Target, a LAGLIDADG homing endonuclease domain-containing protein from Candidatus Woesearchaeota: MRIKAQDSKIGRYICSSGNDILYDNNVCFCFVIGLKDRKGNGYLGHIGTDKGAITKLTKQLEEFFSIPRNNIEAIIGGPKNPGFKKDWKIIKKELKKYTRNIHEEVYDNTDPKTIELPLKTFKLEISYK

Starting design, a 63-residue minibinder: DEEEEIEKEYKELVKGMSKKEAKKELKRLIAEYFKKLLKEPSERLYIILNVLAKIKYDVEQEQ

Modelled complex:
Amino acid sequence: MRIKAQDSKIGRYICSSGNDILYDNNVCFCFVIGLKDRKGNGYLGHIGTDKGAITKLTKQLEEFFSIPRNNIEAIIGGPKNPGFKKDWKIIKKELKKYTRNIHEEVYDNTDPKTIELPLKTFKLEISYK
Amino acid sequence: DEEEEIEKEYKELVKGMSKKEAKKELKRLIAEYFKKLLKEPSERLYIILNVLAKIKYDVEQEQ
Repeated sequence: MRIKAQDSKIGRYICSSGNDILYDNNVCFCFVIGLKDRKGNGYLGHIGTDKGAITKLTKQLEEFFSIPRNNIEAIIGGPKNPGFKKDWKIIKKELKKYTRNIHEEVYDNTDPKTIELPLKTFKLEISYK
Repeated sequence: DEEEEIEKEYKELVKGMSKKEAKKELKRLIAEYFKKLLKEPSERLYIILNVLAKIKYDVEQEQ
């Protein structure tokens, strides 16, 4: 099933099936963060790096990791532009509190894109519509 | 909601422009707000930039 992450700044979703596809639209200057446990519970967040967004990210990570889980995979999708280098570091620092298994996928920030995260493959699929 | 209001505002801004004029103005606005974003990120700046990028893409897809 395709499940839209709730748009924008508060980024969130939990999926209970390993066959679901999490997605969001109009990703341009923002980051996306995906998580999956070995049972196929998933999360996709679409966030900025302003102070409010980082606070929300921290809370949602705590909620996701409040249940004992093994083999958590994380993926960060984000803009290639070097102006975001500090932001990449901040996000990785937060995720490293919970998992060592962190993948990164970069994209350009010139056009709006749809990001899909099939939980089965756990790789970002990017389309420029 | 804030995104819809911002989208309406910038769609009105370019409504009377030619495709060439609209692309130029949207590119200028994106560059201006992107510079602000890199200096001091905010939720509003992310919304504005995403809206501008969407409108610019839509303009580029017009016949």

The site on the target lay mostly in loops (Cys28 to Cys30, Thr49, Asp50, Asn81, Thr110 to Pro112, Tyr128, Lys129), with strand residues Asn26 and Gly48 and helical residues Gly83, Phe84, Lys86 and Asp87. All structures and outcomes here were computed, and none was checked by experiment. Mutations were made in the binder, each mutant being compared with the reference, the best design up to that point.

The first mutant carried P41R. Binder Pro41 sat in a loop and had no assignable contacts, as the starting design lacked a reliable pose. With arginine there, predicted affinity rose sharply, and the mutant became the reference. Arg41 lay against target Thr49 and Asp50, hydrogen-bonded to the Gly83 backbone and formed a salt bridge with Asp87. Its long, positive side chain probably supplied an anchor that proline could not.

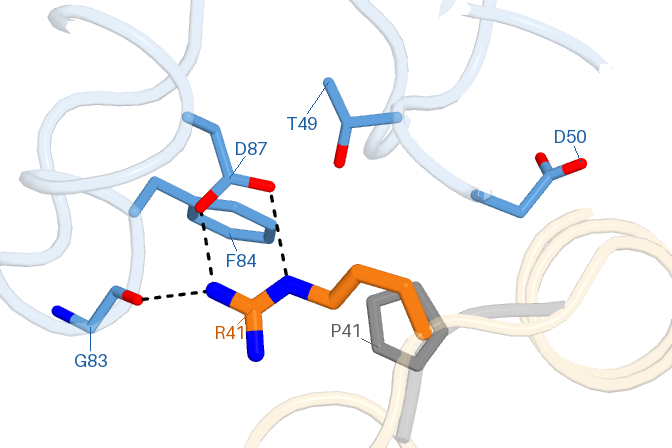
P41R near target Thr49, Asp50, Gly83 and Asp87, with the old side chain gray, the new one orange and target residues blue. The close-ups each come from a single predicted structure, whose polar contacts are dashed; the discussion ignores those that don't recur across predictions.

S42K and N50Y came together. Loop residue Ser42 had grazed target Asp50, and the binder's Asn50, in helix 3, had rested on target Cys28. The mutant was predicted to stick far worse than the reference. Lys42 still only grazed Asp50. Tyr50 added a hydrogen bond to target Asn26, but binder Ala53 lost Cys28, so the ring may have wedged the helix away.

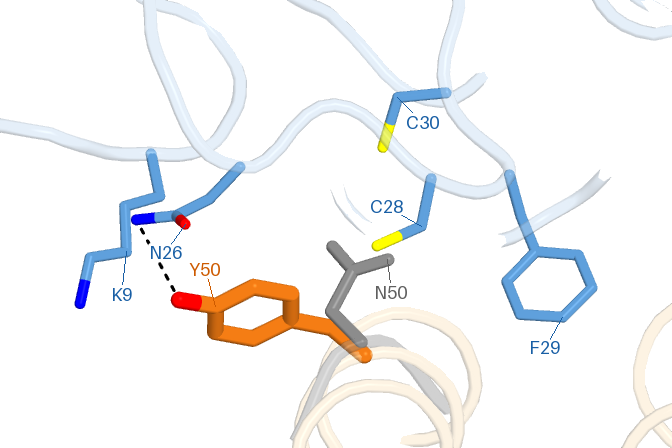
N50Y beside target Asn26, Cys28 and Phe29.

K54Q replaced a helix 3 lysine that touched target Asn26 and Pro112. The binder was expected to bind about as tightly, and the reference stood. Gln54 kept only Pro112, suggesting that neither the charge nor the Asn26 contact mattered much.

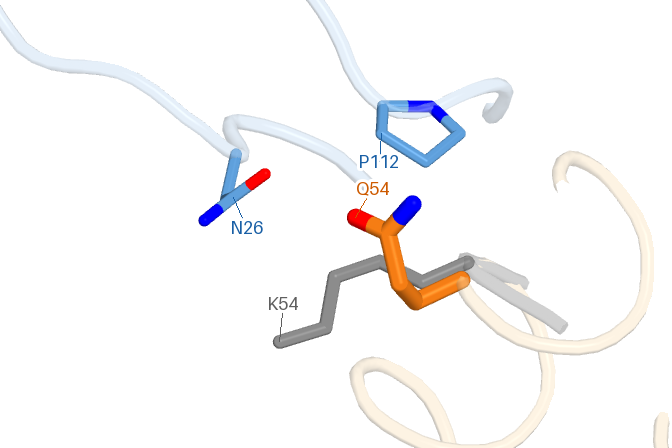
K54Q with target Asn26 and Pro112.

The next mutant combined F34L, E43Q and E60K. Phe34, in helix 2, had contacted target Phe29, Asn81 and Phe84. In helix 3, Glu43 had brushed target Asp50 and Glu60 had sat near the like-charged Asp111. This binder outperformed the reference in predicted binding and replaced it. Leu34 kept both phenylalanines, Gln43 stayed peripheral, and Lys60 formed a salt bridge with Asp111. Turning repulsion into attraction was a plausible cause, though no mutation was tested alone.

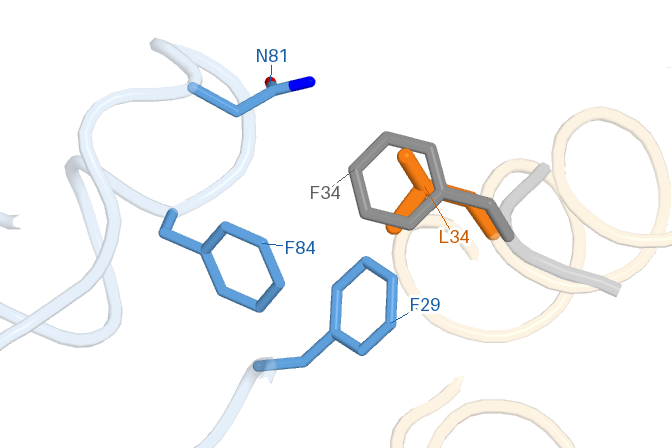
F34L among target Phe29, Asn81 and Phe84.

Y57V changed a helix 3 tyrosine that lay on target Asp111 and Pro112 and hydrogen-bonded to the Tyr128 backbone. The mutant fell far short of the reference in modelled binding. Val57 reached only Pro112 and the pose shifted, probably because valine was too small to span this surface.

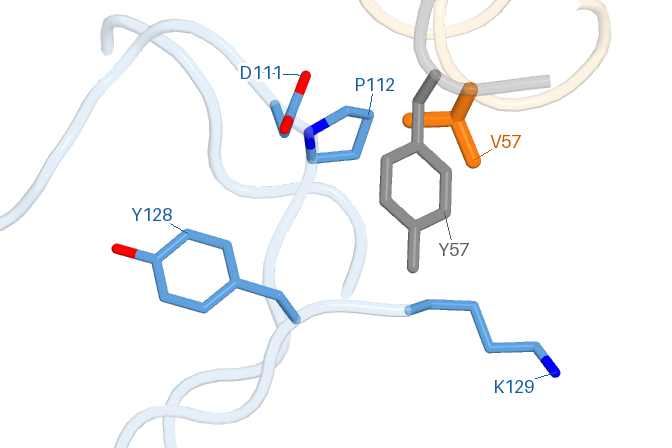
Y57V facing target Asp111, Pro112, Tyr128 and Lys129.

R41H and K60H altered the binder residues salt-bridged to target Asp87 and Asp111, respectively. Computed binding came out much weaker, with no reliable pose. Histidine is shorter and mostly uncharged at neutral pH, so it likely sustained neither bridge.

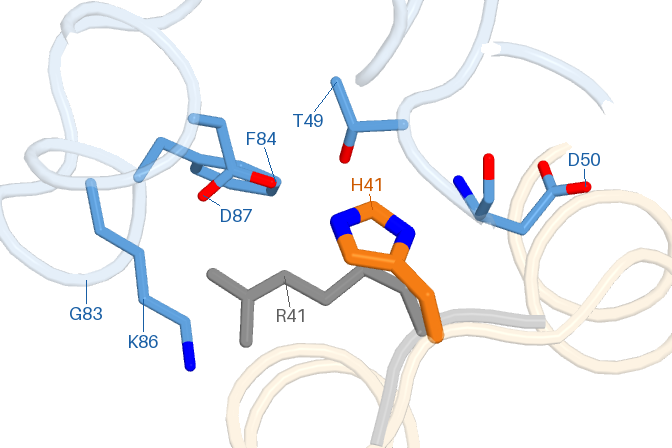
R41H laid onto the reference's pose, near target Asp50, Gly83 and Asp87.

I30V, L37F and L38M all fell in helix 2. Ile30 had brushed target Phe29, Leu37 had rested on Phe84, and Leu38 on Gly83 and Phe84. Predicted affinity dropped steeply. Val30 made no lasting contact, Met38 kept leucine's partners, and Phe37 extended to target Thr49 and Asp50. Binder Arg41 rearranged and Tyr46 lost its hydrogen bond to the Thr49 backbone, so crowding by the new ring was one possible cause.

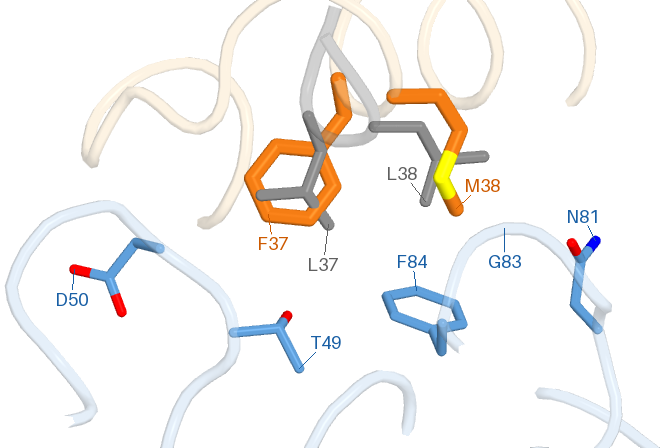
L38M and L37F near target Thr49, Asp50, Gly83 and Phe84.

L38E exchanged the leucine on target Gly83 and Phe84 for an acid. The mutant was predicted to hold the target far more weakly and had no dependable pose. Burying a carboxylate against this nonpolar patch was probably too costly.

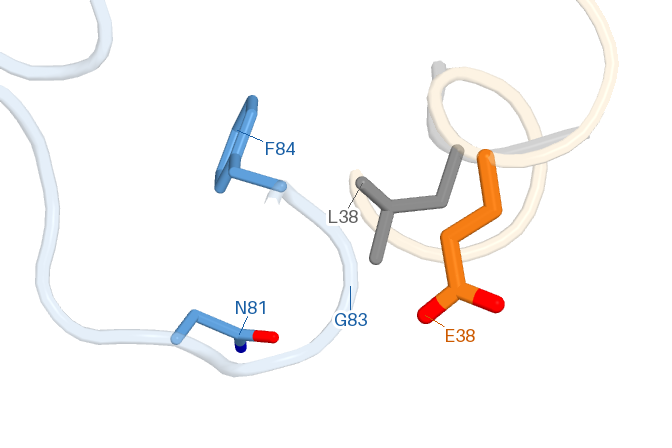
L38E laid onto the reference's pose, by target Asn81, Gly83 and Phe84.

L38F was paired with K54Q. Leu38 had covered target Gly83 and Phe84, while Lys54 by then only skimmed Asn26 and Pro112. The binder was expected to bind more tightly and became the reference. Phe38 added target Asn81 to leucine's partners, Gln54 rested on Pro112, and binder Tyr57 lost its bond to the Tyr128 backbone. Since K54Q alone had been neutral earlier, the ring's broader coverage was the likelier source of the gain.

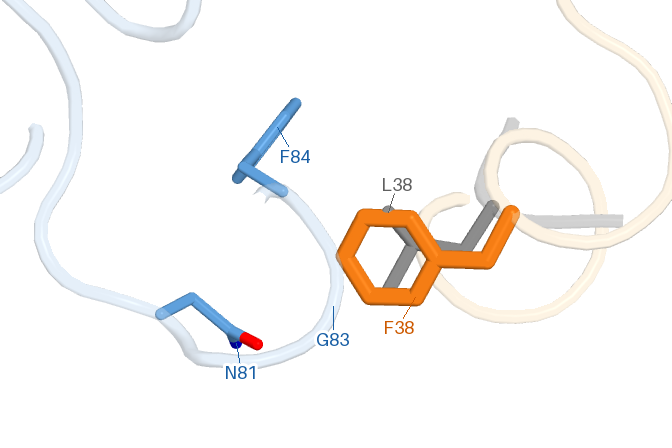
L38F against target Asn81, Gly83 and Phe84.

L34I, L37T and Q43R followed. Leu34 had touched target Phe29 and Phe84, Leu37 had touched Phe84, and Gln43 had grazed Asp50. In the prediction, this binder badly underperformed the reference and found no reliable pose. Isoleucine and threonine branch near the backbone and suit helices less than leucine, so they may have spoiled the packing around Phe84, although Arg43 could also have contributed.

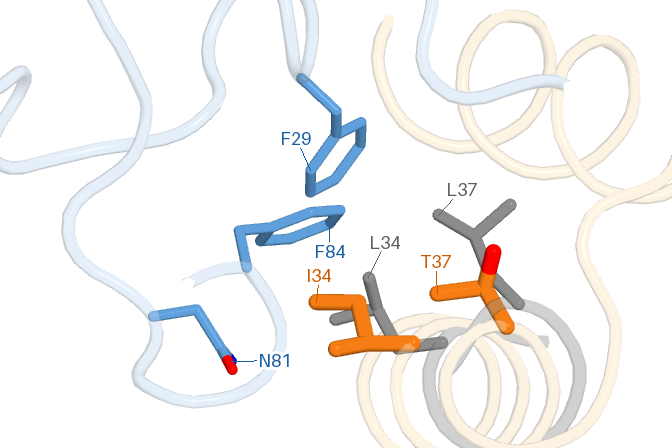
L34I and L37T with target Phe29, Asn81 and Phe84.

Y57W enlarged the ring on target Asp111 and Pro112, whose hydrogen bond now went to the Lys129 backbone. The mutant roughly matched the reference in modelled binding and was not adopted. Trp57 lacked that bond but spread over Asp111, Pro112, Tyr128 and Lys129, so wider packing perhaps compensated.

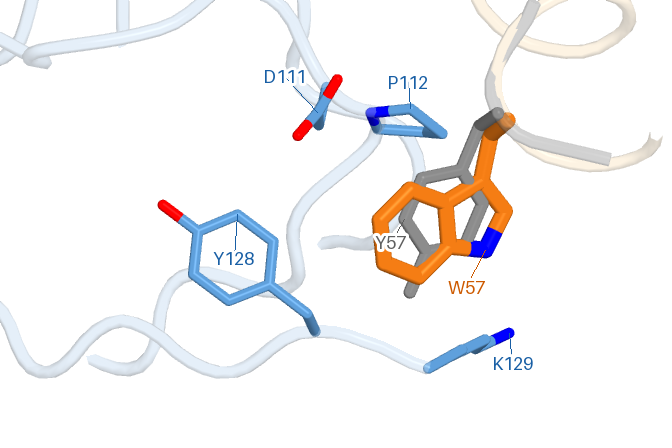
Y57W over target Asp111, Pro112, Tyr128 and Lys129.

L37Y replaced a leucine resting on target Phe84. Predicted binding came out far weaker than for the reference. Tyr37 kept Phe84 and hydrogen-bonded to target Thr49 and Asp50, but binder Tyr46 lost its hydrogen bonds to Thr49, and Arg41 its packing there. As with Phe37, a ring seemed to displace neighbours that already served this loop well.

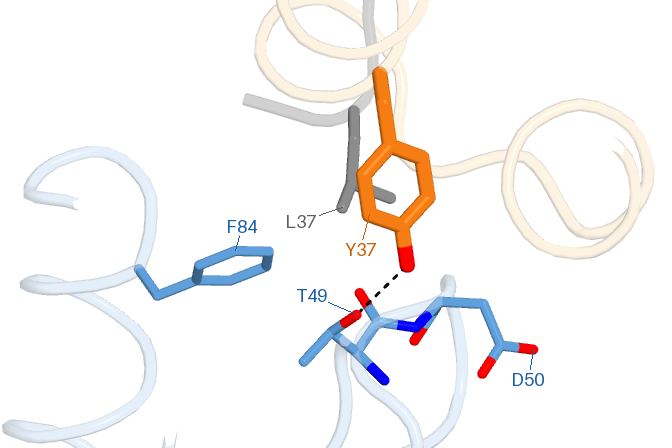
L37Y beside target Thr49, Asp50 and Phe84.

L49D and Y57A changed helix 3, where binder Leu49 had lain on target Phe29, and Tyr57 on Asp111 and Pro112. Computed affinity fell heavily, and no trustworthy pose remained. A charge against Phe29 or the missing ring could each have been responsible.

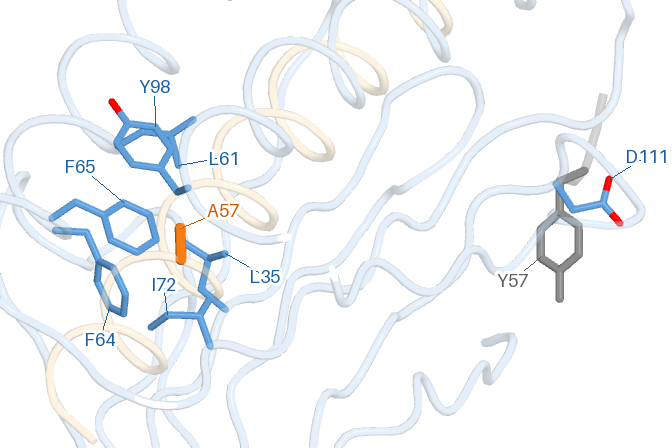
Y57A laid onto the reference's pose, with target residues including Phe64, Tyr98 and Asp111.

N50D, Q54R and K60I also lay in helix 3. Asn50 had touched target Cys28, Gln54 had touched Pro112, and Lys60 had paired with Asp111. The mutant was predicted to stick worse than the reference. The binder's Asp50 and Arg54 kept the old contacts, whereas Ile60 made no steady one. Losing that salt bridge may have been the cost, even though binder Lys56 took up Asp111.

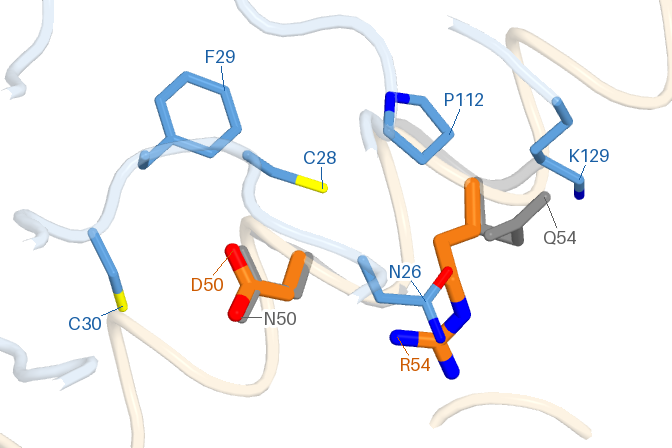
N50D and Q54R near target Asn26, Cys28 and Pro112.

R41Y and S42R altered the binder's loop, where Arg41 had engaged target Thr49, Asp50, Gly83 and Asp87, and Ser42 had skimmed Asp50. The binder was expected to bind much less tightly, and its pose became uncertain. Tyrosine cannot form a salt bridge with Asp87, and an arginine one position along apparently could not stand in.

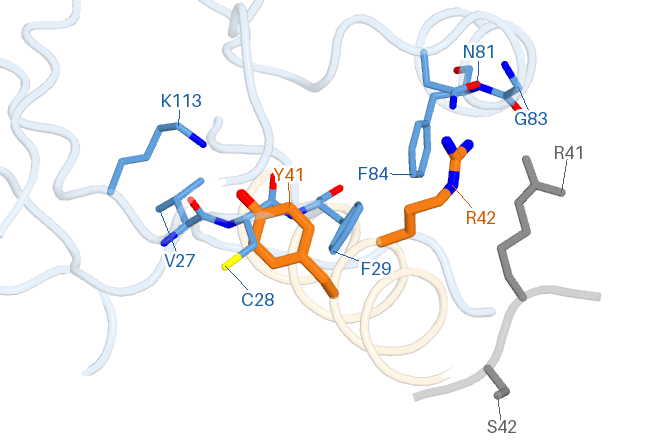
R41Y and S42R laid onto the reference's pose, with target Phe29, Gly83 and Phe84.

Y46T shortened a helix 3 residue that lay against target Phe29, Cys30, Gly48 and Phe84 and hydrogen-bonded to both the backbone and side chain of Thr49. This binder trailed the reference by a wide margin in predicted binding. Thr46 retained only the bond to the Thr49 side chain, suggesting that a hydroxyl was no substitute for the ring's packing and reach.

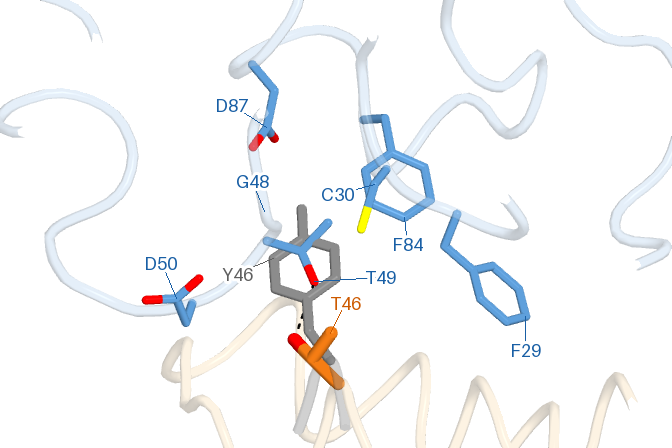
Y46T among target Phe29, Cys30, Gly48, Thr49 and Phe84.

F38A was combined with Y57H. Phe38 had covered target Asn81, Gly83 and Phe84, while Tyr57 had lain on Asp111 and Pro112 and bonded to the Lys129 backbone. The mutant was modelled as far weaker than the reference. Ala38 only grazed Gly83, and His57 kept Pro112 and the hydrogen bond but lost Asp111. Uncovering Phe84 probably hurt, though the mutations were not separated.

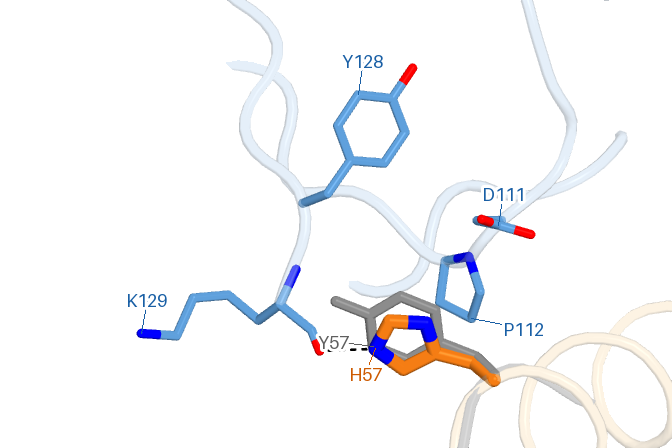
Y57H by target Asp111, Pro112, Tyr128 and Lys129.

The best design overall carried F34L, L38F, P41R, E43Q, K54Q and E60K. It had a confidently modelled interface and was predicted to bind far better than the starting design.

Final sequence: DEEEEIEKEYKELVKGMSKKEAKKELKRLIAEYLKKLFKERSQRLYIILNVLAQIKYDVKQEQ

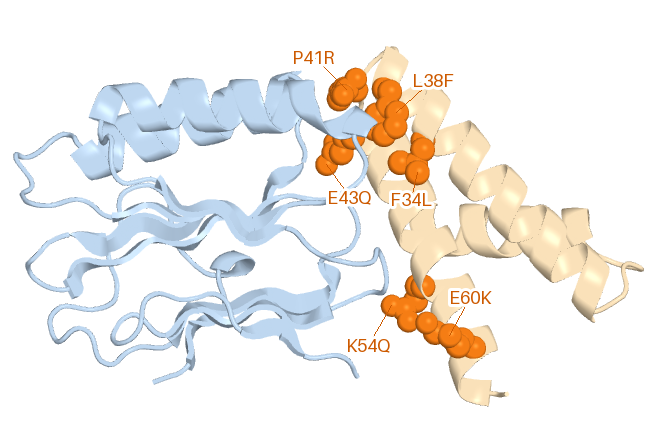
The final complex, with the target pale blue, the binder pale orange and side chains differing from the start as orange spheres.

The predictions favored a nonpolar cover over target Phe29 and Phe84, built from binder Leu34, Leu37, Phe38 and Leu49, with Tyr46 both packing there and hydrogen-bonding to target Thr49. They also favored long, positive side chains facing the target's acids: Arg41 at Asp87 and, less certainly, Lys60 at Asp111. Binder position 57 did best with a large aromatic, tyrosine or tryptophan, over target Pro112, while position 54 accepted lysine or glutamine. They disfavored acids on the nonpolar patch, small residues at binder positions 38, 46 and 57, and rings at 37 and possibly 50, where new contacts came at the expense of existing ones.